# A helical minibinder against a Microvirgula STAS domain

This site on a STAS domain-containing protein from Microvirgula presents a mixed chemical problem. Its helices expose aliphatic and aromatic side chains alongside arginines, so a binder has to cover nonpolar surface while accommodating nearby charge. All structures and binding effects here are computed, not measured.

Target sequence: MRSWPPRAVPDMSERLALPTRVTLADSAALLRTLTPAVARDDCVLDWSAVESADSSALALVFGLQRAATAAGRQLTLTALPNGLATLAQLYGVEHFVSQAD

Starting 66-residue binder: NNMSKLKALKKRLKRYKKGKKNEIKEMKKDPKYTPDMIEVVKDFYDILIAVQEAKIAALEAEEENQ

A model of the two together, with the target as the first chain:
């Protein structure tokens, strides 16, 4: 077969499932622990379990995306809560939280 | 159009810079905020500021080329 599959094969990415609560202390800890993972591999940051988040969750996204980009890796977001997407738009940074789907 | 956008962006940028300074100052007074938590807030504002600065620079470059 001469056609190639897309280079972005989702099952080759590491899935990082976030906890139910992502507030300031959580975001600080997650940034520390997940930064090596997003620098090492293409990752999917999965928000489906998240029930509570504040604006610090945007800082988590920014920091992880910066680390991935610096390492030449892809970081995608799935199931981003609508409230967080709205908050990103209010801050004028909605393009940083665009989802793959 | 672009002048209205530019004015709004500069107002937003000024608000974010002031918010950063004030919020970090208040957090440092409160011992429940760890250095890691303060750094997260600093990075949050730094990204907001950088994005607005880039948008402003792009609009100013467009105006200069008209």
């Amino acid at each position: 077969m001469r056609s190639w599959p897309p280079r972005a094969v989702p099952d080759m990415s590491e899935r990082l499932a976030l906890p139910t609560r992502v507030t300031l202390a959580d975001s600080a800890a997650l940034l520390r622990t997940l930064t090596p993972a997003v620098a090492r591999d293409d990752c999917v940051l999965d928000w489906s379990a998240v029930e509570s988040a504040d604006s610090s969750a945007l800082a988590l996204v920014f920091g992880l995306q910066r680390a991935a980009t610096a390492a030449g890796r892809q970081l995608t977001l799935t199931a981003l809560p609508n409230g967080l997407a709205t908050l990103a738009q209010l801050y004028g940074v909605e393009h940083f939280v665009s989802q793959a789907d | 159009n672009n002048m209205s956008k530019l004015k709004a962006l500069k107002k937003r940028l000024k608000r974010y810079k002031k918010g950063k300074k004030n919020e970090i100052k208040e957090m440092k007074k409160d011992p429940k905020y760890t250095p890691d938590m303060i750094e997260v807030v600093k990075d949050f504002y730094d990204i907001l500021i950088a994005v607005q600065e880039a948008k402003i620079a792009a609009l100013e470059a467009e105006e200069e080329n008209q």

The binder meets the target mainly through its helix 2, with helix 1 alongside. Edits always refer to the binder, and each candidate is made from the running best, initially the starting design.

## Helix 1 and the face of helix 2

The first candidate is R12K/F44L/L48W. In helix 1, R12 grazes target L90, Y91 and G92. In helix 2, F44 rests against target L58, A59, F62 and Y91, and L48 against F62, Y91 and V93. This variant is predicted to be a weaker binder than the running best. L44 moves toward target S55 and S56, W48 keeps only Y91, and binder Y16 loses Y91, suggesting a poorer fit around the target's aromatics.

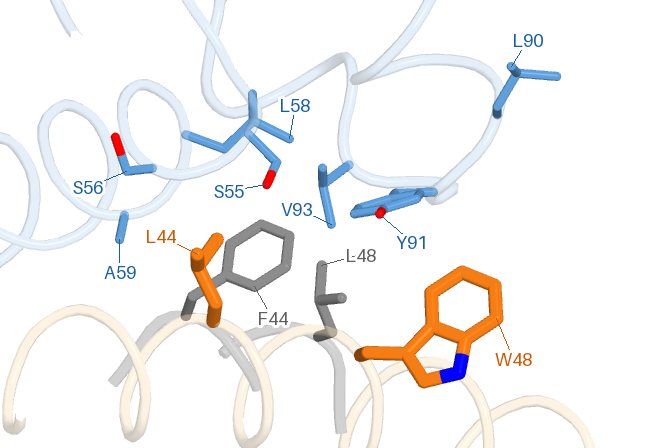
F44L and L48W near target L58, A59, Y91 and V93, with old side chains gray, new ones orange and target residues blue. Throughout, dashed lines are the polar contacts of just the one model drawn; the text goes by what most predictions agree on, which may be fewer bonds.

R12K/V41G/I47R pairs the same helix 1 edit with changes at V41, which touches target L24, and I47, which touches F62. The prediction flags a possible affinity loss. The pose shifts, G41 has no steady partner, and R47 lies against target F62 and F96. Glycine may loosen the helix, and arginine brings charge onto nonpolar surface.

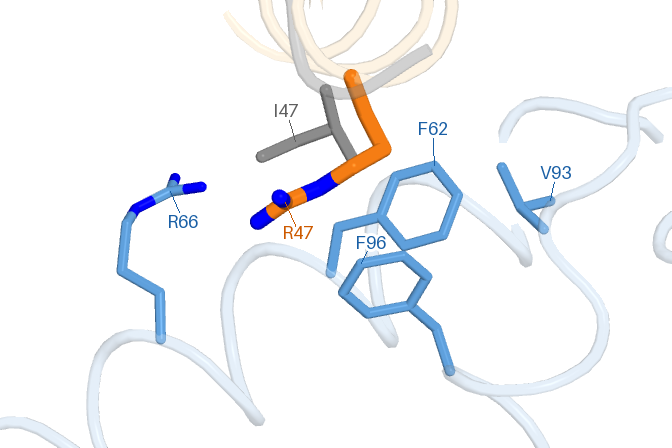
I47R beside target F62, R66, V93 and F96.

R12A/D36E/D43N shortens R12 and alters two helix 2 acids: D36 forms a salt bridge with target R32, and D43 with R66. Judged against the running best, it confers diminished predicted binding. E36 keeps its bridge, but neutral N43 only brushes R66 and A12 loses contact. Binder hydrogen bonds to the target Y91 backbone also disappear, and any of these losses could contribute.

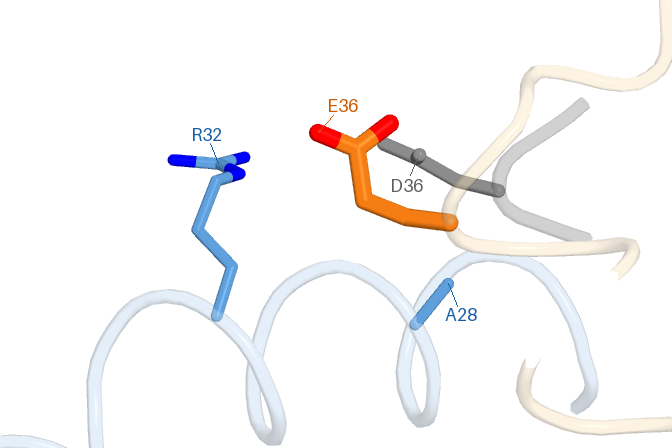
D36E beside target A28 and R32.

In Y16F/D36E/V40L, the old Y16 touches target Y91 and hydrogen-bonds to its backbone, D36 pairs with R32, and V40 meets L24 and A28. The variant is predicted to be a stronger binder and becomes the running best. F16 stays against Y91 without the hydrogen bond, E36 adds contact with target A28, and L40 spans S27, A28 and A59. Binder R12 now bonds to the target L90 backbone. Leucine's longer reach may help, though no edit is isolated.

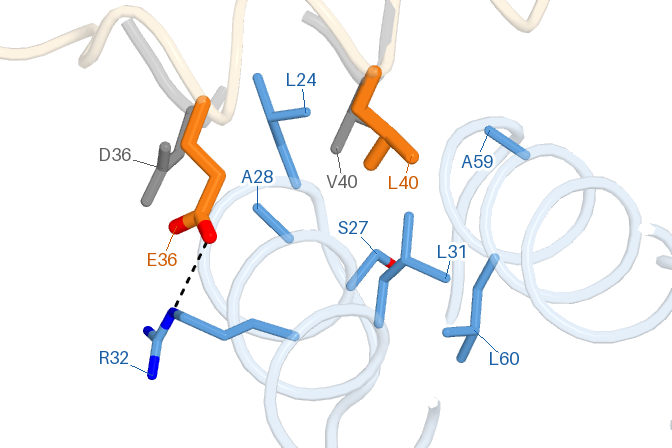
V40L and D36E near target L24, S27, A28, R32 and A59.

## Position 44 and the central patch

F44N replaces the ring that sits among target L58, A59, F62 and Y91. The prediction flags a possible large affinity loss. N44 retains only A59 and F62, so a small polar amide probably leaves this nonpolar patch underfilled.

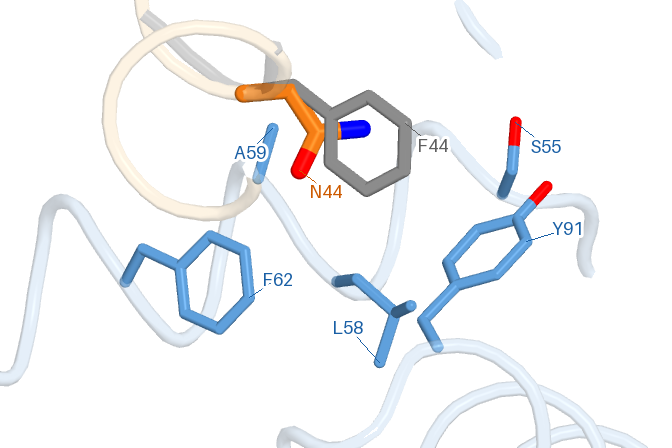
F44N among target L58, A59, F62 and Y91.

F44W offers the same patch a larger ring. It confers diminished modelled binding relative to the running best. W44 keeps phenylalanine's partners, but binder I47 loses target F96 and binder L48 loses F62. The indole may push its neighbors out of place.

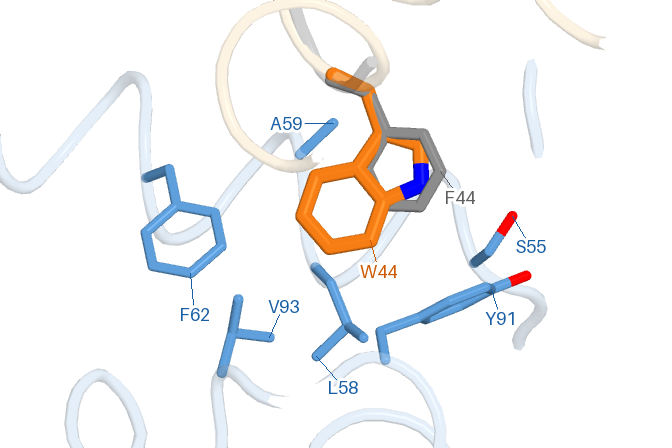
F44W among target L58, A59, F62 and Y91.

## Along helix 2, from target R32 to F96

E36K/L40G/I47V changes the partner of target R32, the leucine over S27, A28 and A59, and the isoleucine against F62 and F96. This variant is predicted to be a much weaker binder. It has no reliable docked structure, so new contacts are unknown. Charge repulsion from R32 and lost nonpolar bulk are plausible causes.

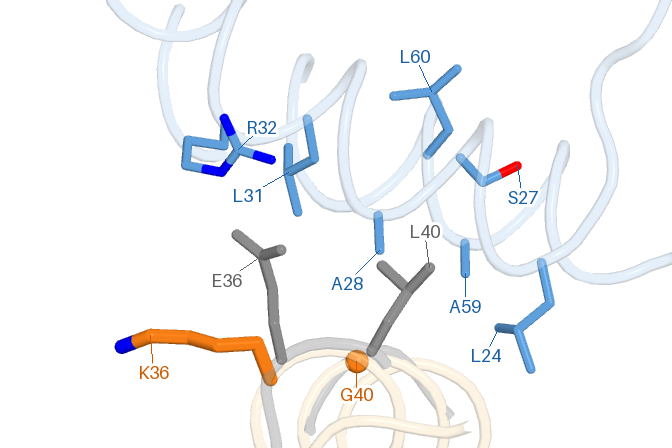
L40G and E36K, overlaid on the earlier design's pose, near target S27, A28, R32 and A59.

I47M/Q52V edits that isoleucine again, along with Q52, which now only skims target Y91. The prediction flags a possible affinity gain, and both edits enter the running best. M47 adds target V93 to F62 and F96, while V52 has no steady partner. Binder F44 and L48 both lose F62. Flexible methionine may fill the patch better, but the two edits cannot be separated.

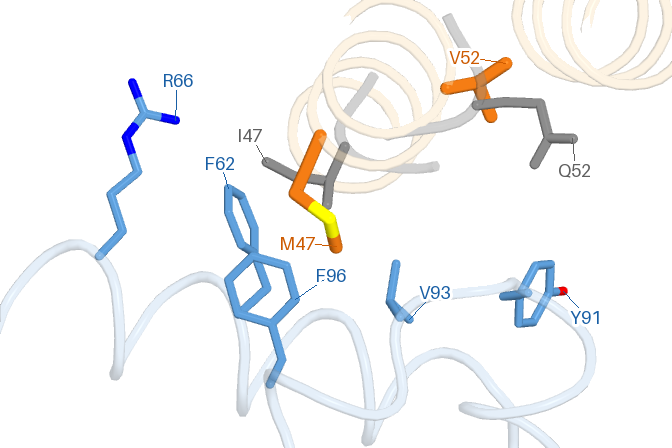
I47M and Q52V near target F62, Y91, V93 and F96.

E36Q/F44D/L48Y alters the acid paired with target R32, the ring against L58, A59 and Y91, and the leucine against Y91 and V93. Judged against the running best, it confers greatly diminished predicted binding. Its placement on the target is uncertain. Burying aspartate in the nonpolar center is a likely cost, perhaps compounded by the neutralized acid.

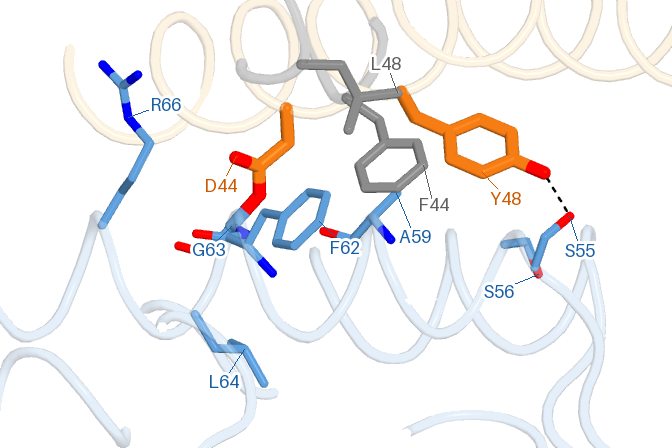
F44D and L48Y near target S55, S56, A59 and F62.

E36D restores the shorter acid where glutamate touches target A28 and bridges to R32. This variant is predicted to bind about as well as the running best, which keeps E36. D36 holds the salt bridge without the extra nonpolar contact, suggesting that length matters little here and that D36E contributed little earlier.

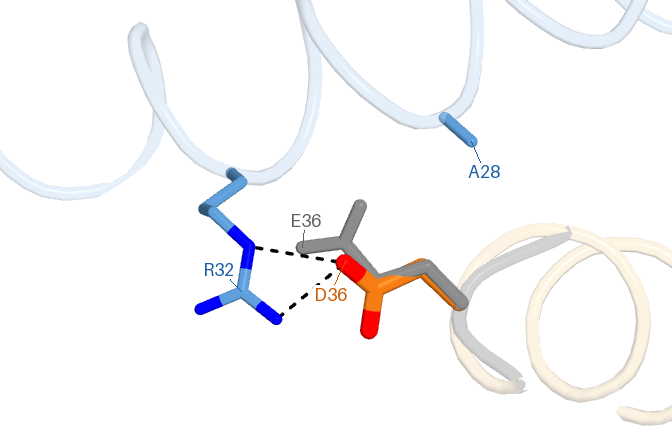
E36D beside target A28 and R32.

## The Y91 edge and the surrounding patches

F16R/E36Q/D43Q replaces the ring against target Y91, the acid paired with R32, and D43, now only loosely near F62 and R66. The prediction flags a possible large affinity loss. R16 hydrogen-bonds to the Y91 backbone, but binder R12 loses its bond to target L90. Q36 touches R32 without a salt bridge, and Q43 grazes L31 and R66. Removing acids and adding an arginine probably suits this arginine-bearing site poorly.

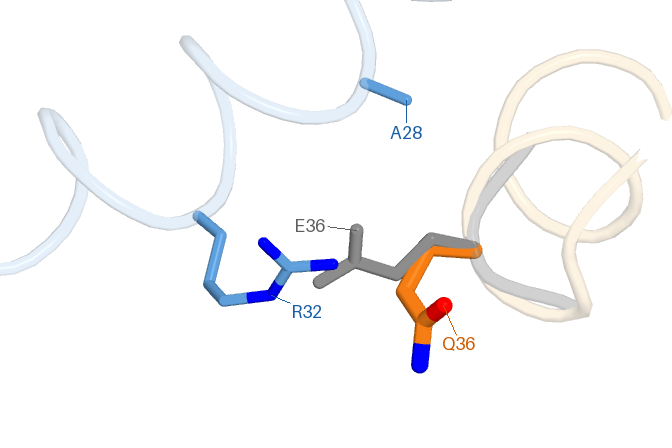
E36Q beside target A28 and R32.

In R12W/F44I/M47L, the old R12 bonds to the target L90 backbone, F44 touches L58, A59 and Y91, and M47 touches F62, V93 and F96. The combination confers greatly diminished predicted binding. No dependable arrangement emerges to explain why, though the edits keep these positions or make them nonpolar, so hydrophobicity alone seems insufficient.

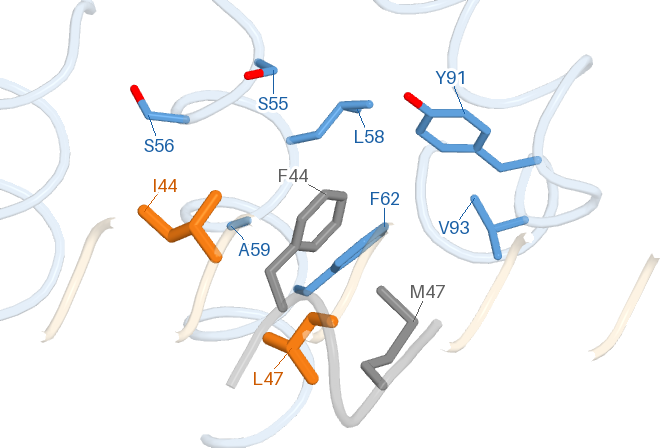
F44I and M47L near target L58, A59, F62, Y91 and V93.

M47F changes only the methionine against target F62, V93 and F96. This variant is predicted to be a stronger binder and becomes the running best. F47 keeps those partners, while binder F44 regains target F62 and binder V51 gains F96. A rigid ring probably fits the target's phenylalanines well and settles the neighboring side chains.

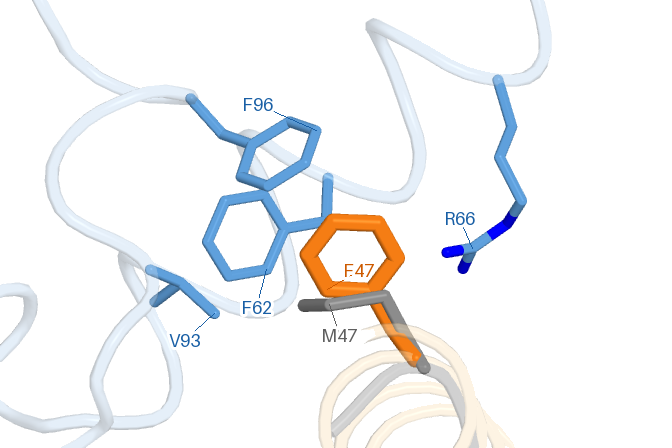
M47F among target F62, V93 and F96.

R12K/F44M edits the arginine now bonded to the backbones of target L90 and Y91, and the ring against L58, A59, F62 and Y91. The prediction flags a possible affinity loss. K12 makes only glancing contact, and M44 meets target S55 and A59, away from the aromatics. Either lost interaction could account for the result.

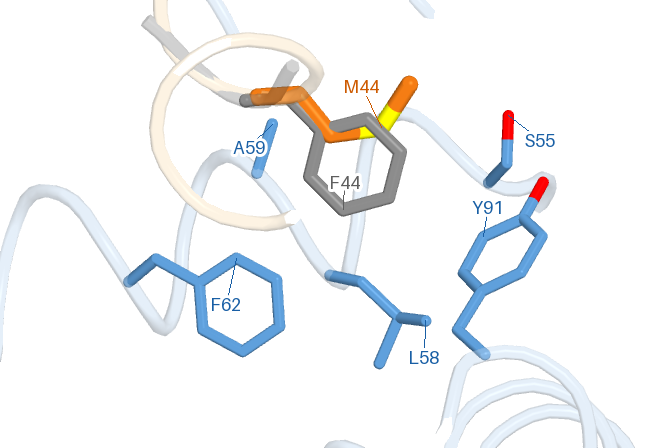
F44M near target S55, L58, A59, F62 and Y91.

V51R replaces the valine lying against target V93 and F96. Judged against the running best, it confers diminished predicted binding. R51 keeps only F96, and a long charged chain is probably a poor substitute for compact nonpolar cover.

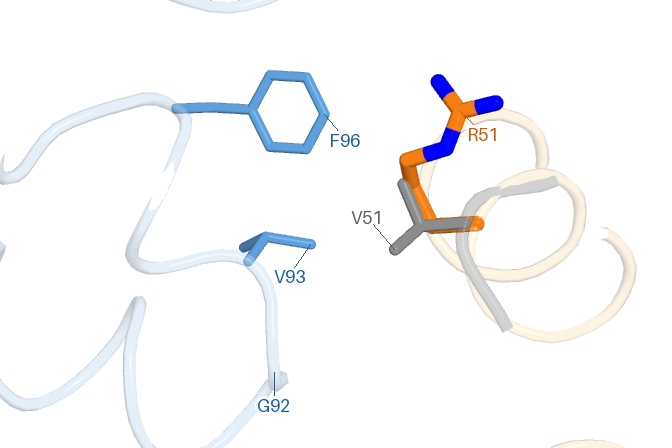
V51R near target G92, V93 and F96.

L40N/F47A changes the leucine over target S27, A28 and A59 and the ring against F62, V93 and F96. This variant is predicted to be a much weaker binder. The modelled complex is too uncertain to assign contacts, but stripping nonpolar cover from two patches at once is a likely cause.

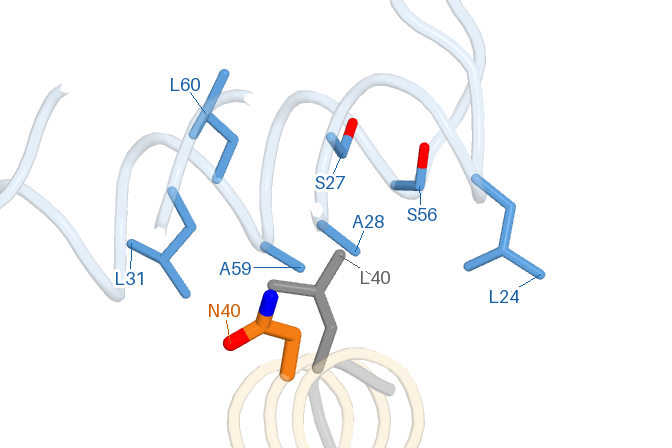
L40N near target L24, S27, A28 and A59.

## What this target wants

The best design overall carries Y16F/D36E/V40L/I47F/Q52V. It is predicted to bind far better than the start, with a confidently modelled interface.

Final binder sequence: NNMSKLKALKKRLKRFKKGKKNEIKEMKKDPKYTPEMIELVKDFYDFLIAVVEAKIAALEAEEENQ

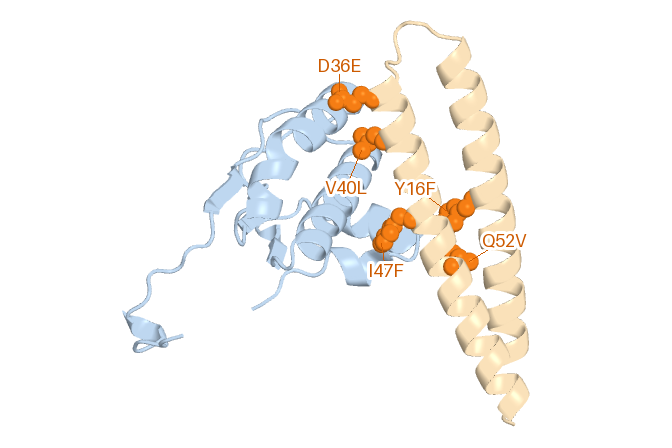
The whole final complex, with the target pale blue, the binder pale orange and side chains that differ from the start as orange spheres.

The predictions favor a continuous nonpolar stripe along binder helix 2. Its center is F44, against target L58, A59, F62 and Y91, and F47, against F62, V93 and F96; single edits support phenylalanine at both. Compact V51 covers target V93 and F96. L40 and L48 extend the stripe, and M37 and loop residue Y33 cover target L24, though the evidence for these is less direct.

At the edges, the predictions favor an acid of either length at binder position 36, facing target R32. The best design also holds F16 against target Y91, with R12 and K55 bonding to the target backbone from L90 to G92, none of them tested alone. The changes to avoid are polar or charged side chains in the stripe, shrinking its large residues, enlarging position 44 to tryptophan and, more tentatively, removing acids near the target's arginines.